Client: The target is a phage tail tape measure protein chaperone from Bacillaceae, possibly just one domain of it.

Target sequence: MLKIELYNPELDKVETFTEGFVSARALRRVIEFGVKQETEVMNELEQLDELVALVASLFRSEKVNFDTIYDGIASDKIAEVLSGILQDVLGGEAKKKKSQMELAKVTE

Starting nanobody, numbered sequentially along the chain: QVQLVESGGGLVQAGGSLRLSCAASGFLLLGRAMAWYRQAPGKEREWVAAIDGFGIETKYADSVKGRFTISRDNAKNTVYLQMNSLKPEDTAVYYCYVRAGGDYWGQGTQVTVSA

The two are predicted to dock like this:
Amino acid sequence: MLKIELYNPELDKVETFTEGFVSARALRRVIEFGVKQETEVMNELEQLDELVALVASLFRSEKVNFDTIYDGIASDKIAEVLSGILQDVLGGEAKKKKSQMELAKVTE
Amino acid sequence: QVQLVESGGGLVQAGGSLRLSCAASGFLLLGRAMAWYRQAPGKEREWVAAIDGFGIETKYADSVKGRFTISRDNAKNTVYLQMNSLKPEDTAVYYCYVRAGGDYWGQGTQVTVSA
């Protein structure tokens, strides 16, 4: 189950959105993004924009989109929040394996 | 343009502490594992500590385990190495390293631990 909390400035409250079904297409998109990060140089804005667009595509609600994500998450939290959602698509076992592989790549 | 800049090195007496910083520009560190390495004169560069892309898991060389702590501050796009209980054998140039479409190293910061 995926979950995102977005501040809605019109209502002055935090709204919660969930996705109970994570499709194989969603998993494929997250893997593609991970490969792109390892193999390509992207500037900070390009990385953040792609991360926001990817996460927006994971939720069926029209209230979860590129603009509402950028407007609804604090500037010092957005990259961490969105990356956490991508890790949830991978699941617990895949996340641990990915972490161990990442550490191996930077330690030799 | 990807750039890593280390800071926080200096001269300290044995038993002392230092905190190293590695600030990234030109890309986000979040989601990318990174490591601290060090190189003493006449020796090969060796890894010291590593942290995964989200700060969930860390790994340390045996020689520093229990004394050094790696951490990250995603809002500042910065990774830290807190070095406690320093010993003369910790004297080295310390480098941060990330893999992001290539191998990227900072210029290094000198740490000198006097007896």

Consultant: Every structure and every change in binding here is predicted, not measured.

Client: The first trial makes G53D in the binder's CDR2 and G101H in CDR3. How does it fare?

Consultant: The pair outperforms the start in silico and becomes the incumbent. G53 offers only a backbone hydrogen bond to target E102, whereas D53 packs against E102 and forms a salt bridge with target K98. H101 trades glycine's backbone bond to target E38 for one to the T39 backbone, and rests against T39 and V41. Either mutation could be responsible.

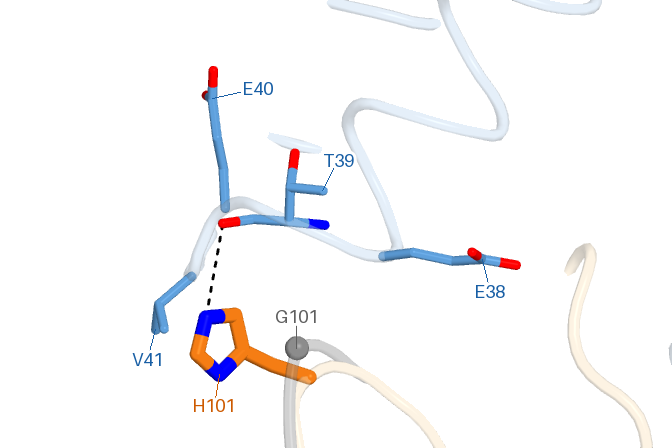
G101H near target E38, T39 and V41, with the old side chain gray, the new one orange and target residues blue. Only one of the repeated predictions is pictured each time, with dashes for its possible hydrogen bonds; the description keeps to bonds found in a majority of the models.

Client: What about F54Y in CDR2 with Y97Q in CDR3?

Consultant: That is computed to be unfavorable, so the incumbent stays. Binder F54 lies against target S83, Q87 and L90, and binder Y97 against V106. The variant cannot be placed reliably, so its contacts are unknown. Both mutations add polarity where rings meet hydrophobic side chains, which may be the cost.

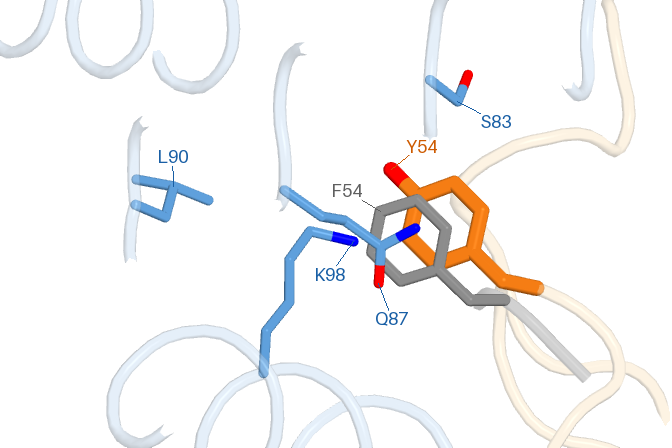
F54Y with target S83, Q87, L90 and K98.

Client: And L28R in CDR1, together with H101G?

Consultant: It underperforms badly in silico. Binder L28 nestles among target E44, Q47 and L48, with a backbone hydrogen bond to Q47, while binder H101 touches T39 and V41. No trustworthy arrangement emerges for the variant, and this trial cannot divide the blame.

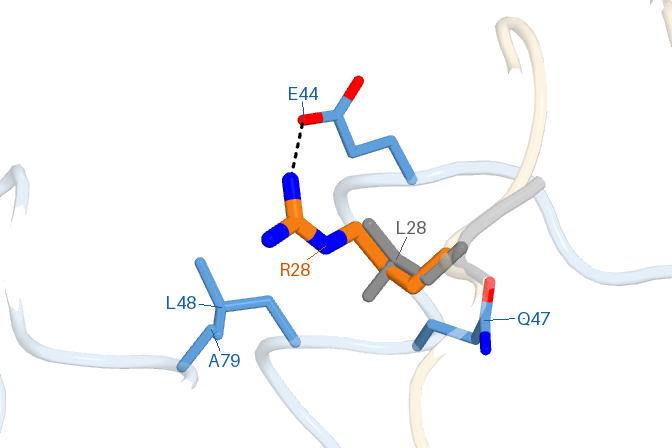
L28R with target E44, Q47, L48 and A79.

Client: Next come L30I in CDR1 and E57Y in CDR2.

Consultant: Together they are computed to be favorable, and both carry forward. Binder L30 touches target L51 and S83; I30 touches L51 and A79 and makes a backbone hydrogen bond to Q37. E57 only grazes the target, but Y57 lies against K96 and S99, and a ring plausibly suits the lysine's long hydrocarbon stem. Binder F54 also exchanges target S83 for K95. Neither mutation can be credited separately.

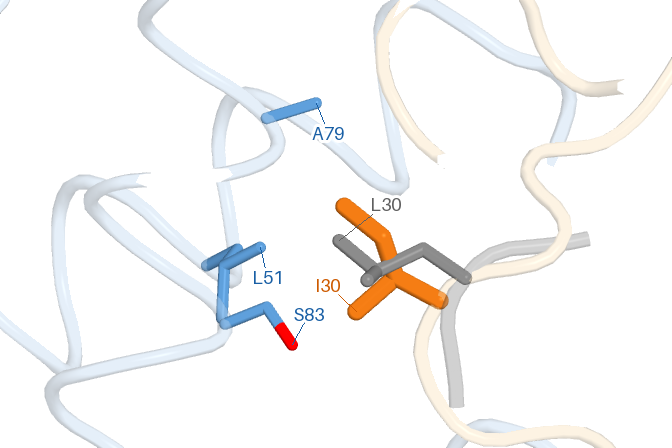
L30I with target L51, A79 and S83.

Client: What happens with R99L and H101G, both in CDR3?

Consultant: The combination underperforms the incumbent in silico. Binder L99 settles against target K105, which R99 merely brushes. However, G101 gives up target V41 and returns to its backbone bond with E38. Binder K59 also loses target L103, and binder D53 sits near the like charge of E102. The new leucine contact apparently does not compensate.

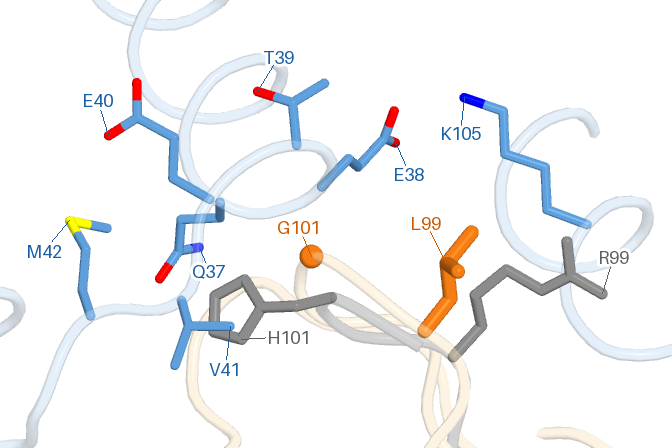
H101G and R99L with target E38, V41 and K105.

Client: How does L28R do alone?

Consultant: It is computed to be strongly unfavorable. Leucine's contacts with target E44, Q47 and L48 give way to no dependable placement. An arginine might seem a natural partner for E44, but I infer that this site prefers a compact hydrophobic side chain.

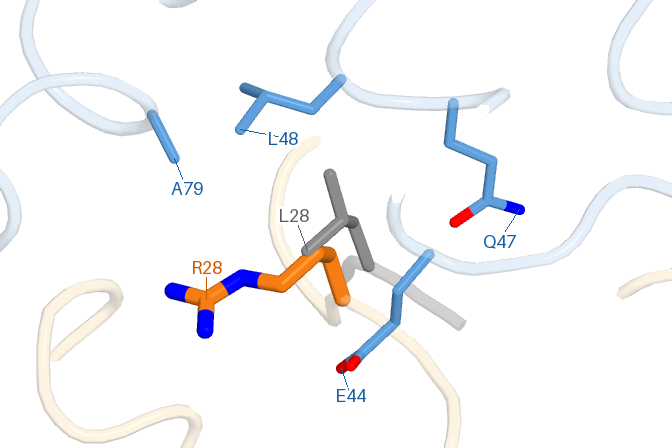
L28R with target E44, Q47, L48 and A79.

Client: And H101G alone?

Consultant: In silico, it underperforms. Glycine regains the backbone bond to target E38 but loses histidine's contact with V41, and binder F54 slips off target K95. This isolates a benefit of H101, probably from having a side chain to cover V41.

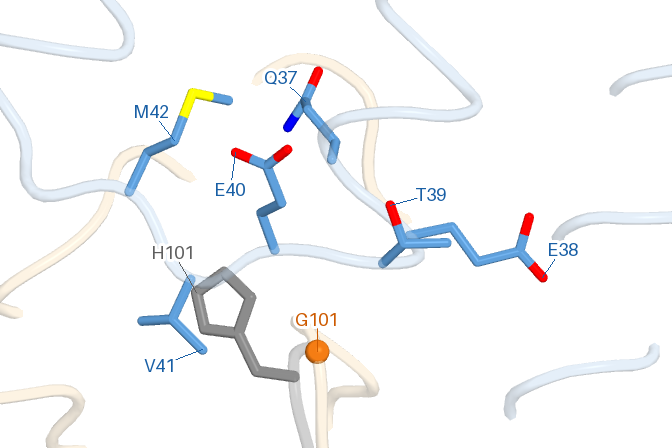
H101G with target E38, T39 and V41.

Client: What does G31L do in CDR1?

Consultant: This mutation outperforms the incumbent in silico and is kept. Binder G31 scarcely reaches the target, whereas L31 meets target F33 and L51 and hydrogen bonds to Q37 through its backbone. Neighboring I30 loses its own contacts with Q37 and L51, and binder D53 sits close to target E102. Covering hydrophobic surface that glycine leaves open seems to outweigh those costs.

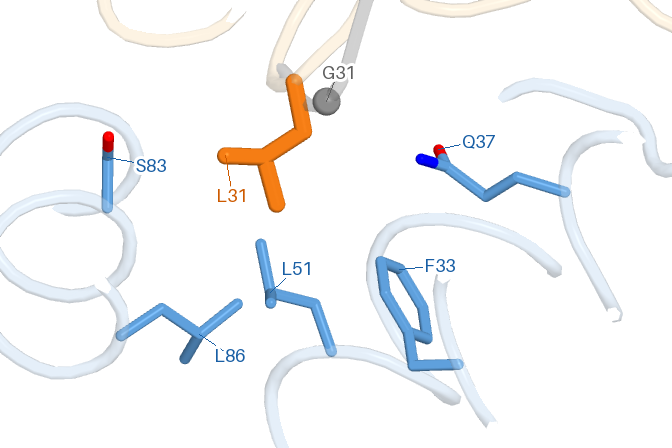
G31L with target F33, Q37, L51 and L86.

Client: What about A100L in CDR3?

Consultant: It is computed to be favorable and joins the incumbent. Binder A100 skims target E38, and L100 has no lasting target contact, so its own contacts do not explain the gain. Elsewhere, binder G26 gains a backbone hydrogen bond to target E44, binder R32 gains a salt bridge with E38, and the like-charge approach of D53 to E102 disappears. L31 now leans on Q37 instead of hydrogen bonding to it. The effect may be indirect, through loop positioning.

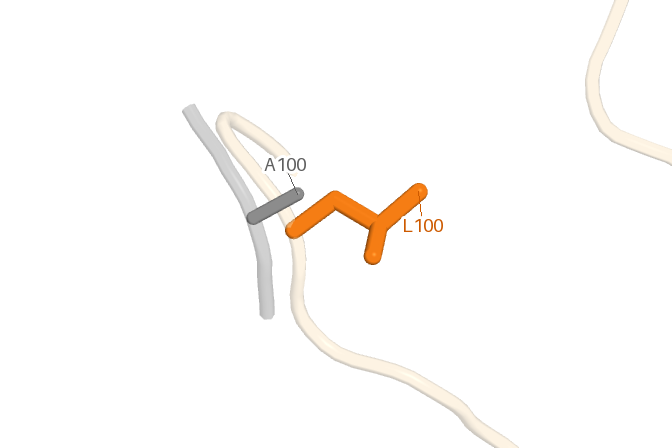
A100L, with no target residue close enough to be drawn.

Client: Suppose CDR1 takes G26H and L28R together.

Consultant: That variant underperforms by a wide margin in silico. Binder H26 keeps the backbone bond to target E44. R28 retains target E44 and Q47 but loses L48, and binder R32 loses its salt bridge with E38. The lost L48 contact fits a hydrophobic preference at position 28. Since L28R is already costly alone, the histidine's effect remains unclear.

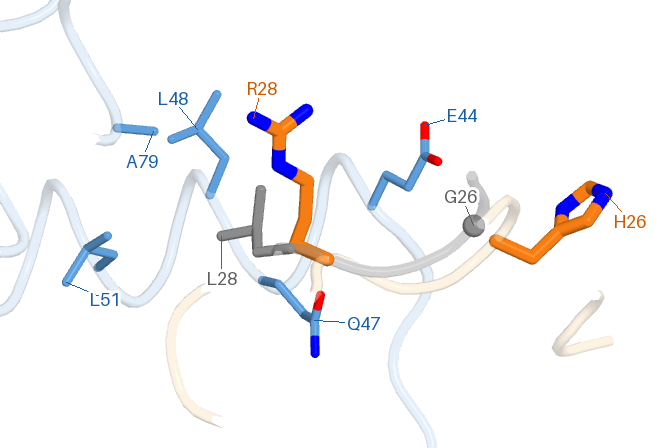
L28R and G26H with target E44, Q47 and L48.

Client: How about R32L in CDR1 with D53S in CDR2?

Consultant: The pair is computed to be highly unfavorable. Although near target K105, binder R32 forms salt bridges with E38 and E102 and a hydrogen bond to the Q37 backbone; L32 holds no steady contact. S53 replaces the K98 salt bridge with hydrogen bonds to target K98 and E102. Binder A33 also loses target L103 and its backbone bond to E102. Removing the charge pairs probably matters, though the mutations' shares are unknown.

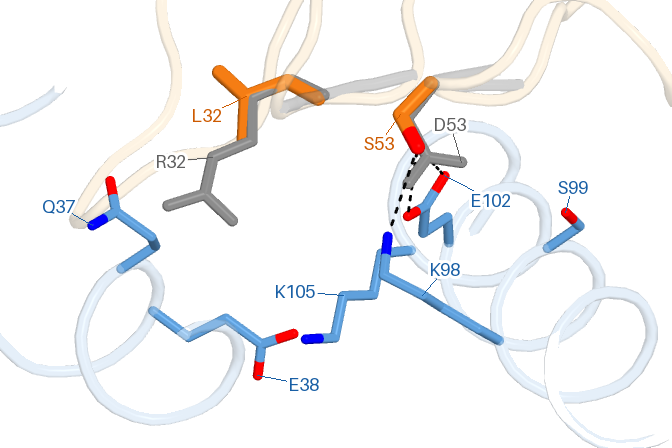
D53S and R32L with target E38, K98, E102 and K105.

Client: And I56R in CDR2?

Consultant: In silico it underperforms severely. Binder I56 rests against target K95, while R56 puts a positive charge beside that lysine, so repulsion is a likely cause. Farther away, the bonds from binder G26 to target E44 and from binder R32 to E38 are lost too.

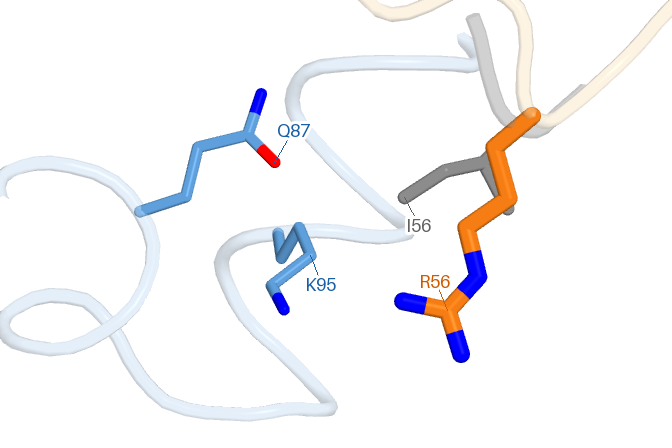
I56R with target Q87 and K95.

Client: What does G26Q do in CDR1?

Consultant: It is computed to be very unfavorable. Glycine's backbone bond to target E44 disappears, and Q26 only skims M42, N43, E44 and Q47. The loop's contacts shift: binder I30 leaves target A79 and S83 for L51, and binder R32 loses its bond to Q37. Glycine may permit a loop shape that glutamine disturbs.

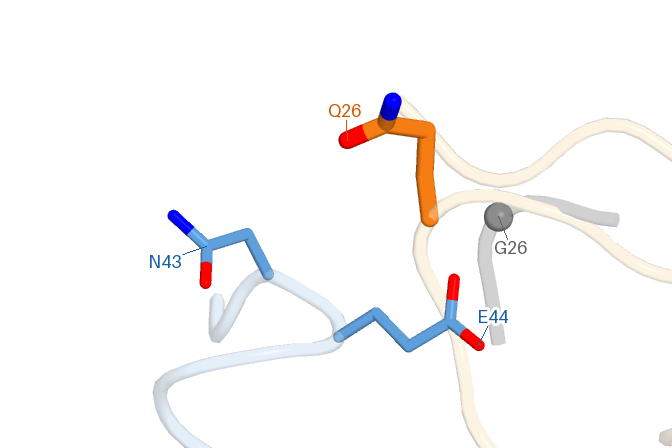
G26Q with target N43 and E44.

Client: And I30V, in the same loop?

Consultant: Valine underperforms isoleucine by a large margin in silico. Both touch target A79 and S83, and the only contact lost is a hydrogen bond from binder framework N74 to target E80. The shorter side chain may fill the site less well, but the contacts hardly explain so large a drop.

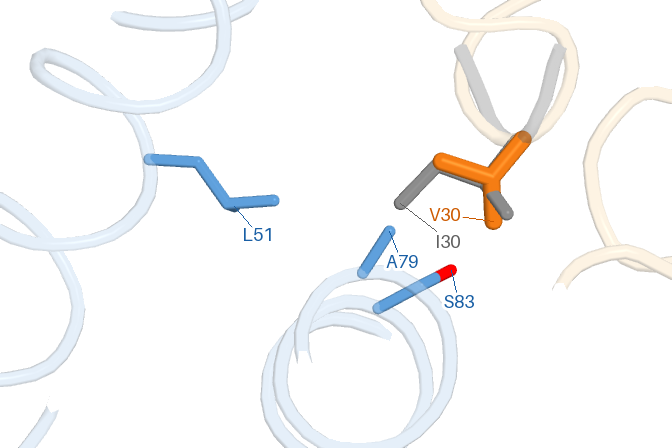
I30V with target L51, A79 and S83.

Client: What about D53R in CDR2?

Consultant: The charge reversal is computed to be strongly unfavorable. Binder R53 gains a salt bridge with target E102, but faces the like charge of K98, aspartate's former partner. Binder R32 also loses its bridge to E38, and A33 its backbone bond to E102. Pairing with K98 appears to be the better use of this position.

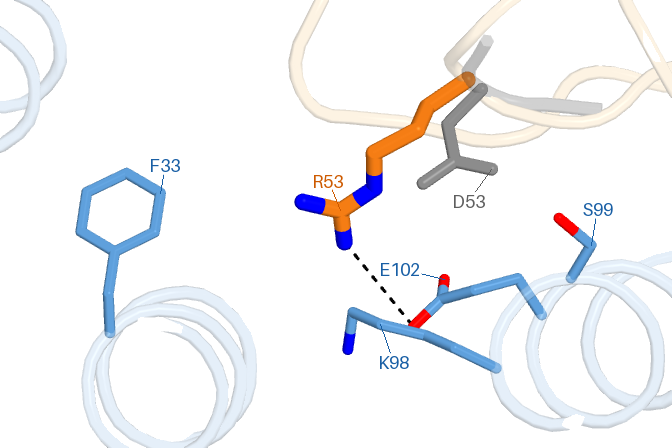
D53R with target K98, S99 and E102.

Client: How do F27W and R32S fare in CDR1?

Consultant: They underperform heavily in silico, leaving the incumbent unchanged. Binder W27, like F27, makes only glancing contact with target E44 and Q47. S32 just brushes E102, giving up arginine's salt bridges and its bond to Q37, and binder A33 again loses its hold on E102 with the backbone and on L103. This points toward R32, although it is never changed alone.

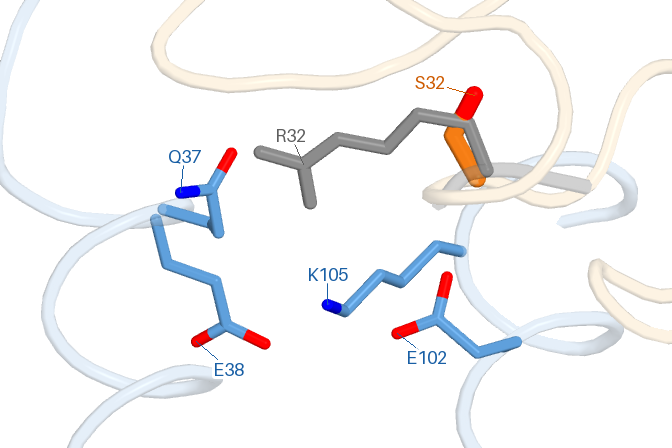
R32S with target Q37, E38, E102 and K105.

Client: Which design is best overall?

Consultant: The one carrying L30I, G31L, G53D, E57Y, A100L and G101H. It far outperforms the start in silico, and its interface is predicted with confidence.

Final sequence: QVQLVESGGGLVQAGGSLRLSCAASGFLLILRAMAWYRQAPGKEREWVAAIDDFGIYTKYADSVKGRFTISRDNAKNTVYLQMNSLKPEDTAVYYCYVRLHGDYWGQGTQVTVSA

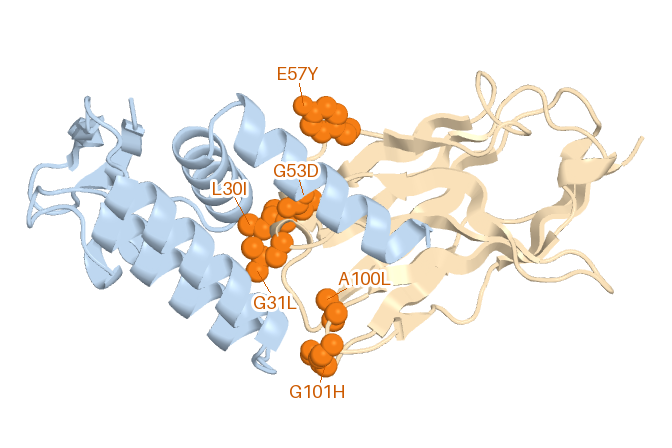
The whole final complex, with the target pale blue, the binder pale orange and side chains that differ from the start as orange spheres.

Client: So what does this target want from a binder?

Consultant: The predictions favor a hydrophobic run in CDR1: leucine at 28 against target L48, isoleucine at 30 against A79 and S83, and leucine at 31 against F33. They favor matched charges beside it, with binder R32 bridging target E38 and E102, and binder D53 pairing with K98.

Along the target helix from K95 to T107, the modelled interface relies on hydrophobic and aromatic binder residues, including A33, F54, I56, Y57 and Y97, though most are not tested singly. The predictions also favor glycine at binder position 26, histidine at 101 against target V41, and leucine at 100, apparently for indirect reasons.

They argue against arginine at binder positions 28, 53 and 56, glutamine at 26, valine at 30 and glycine at 101. On the weaker evidence of paired mutations, they also discourage removing the charge at 32 or making 54 and 97 more polar.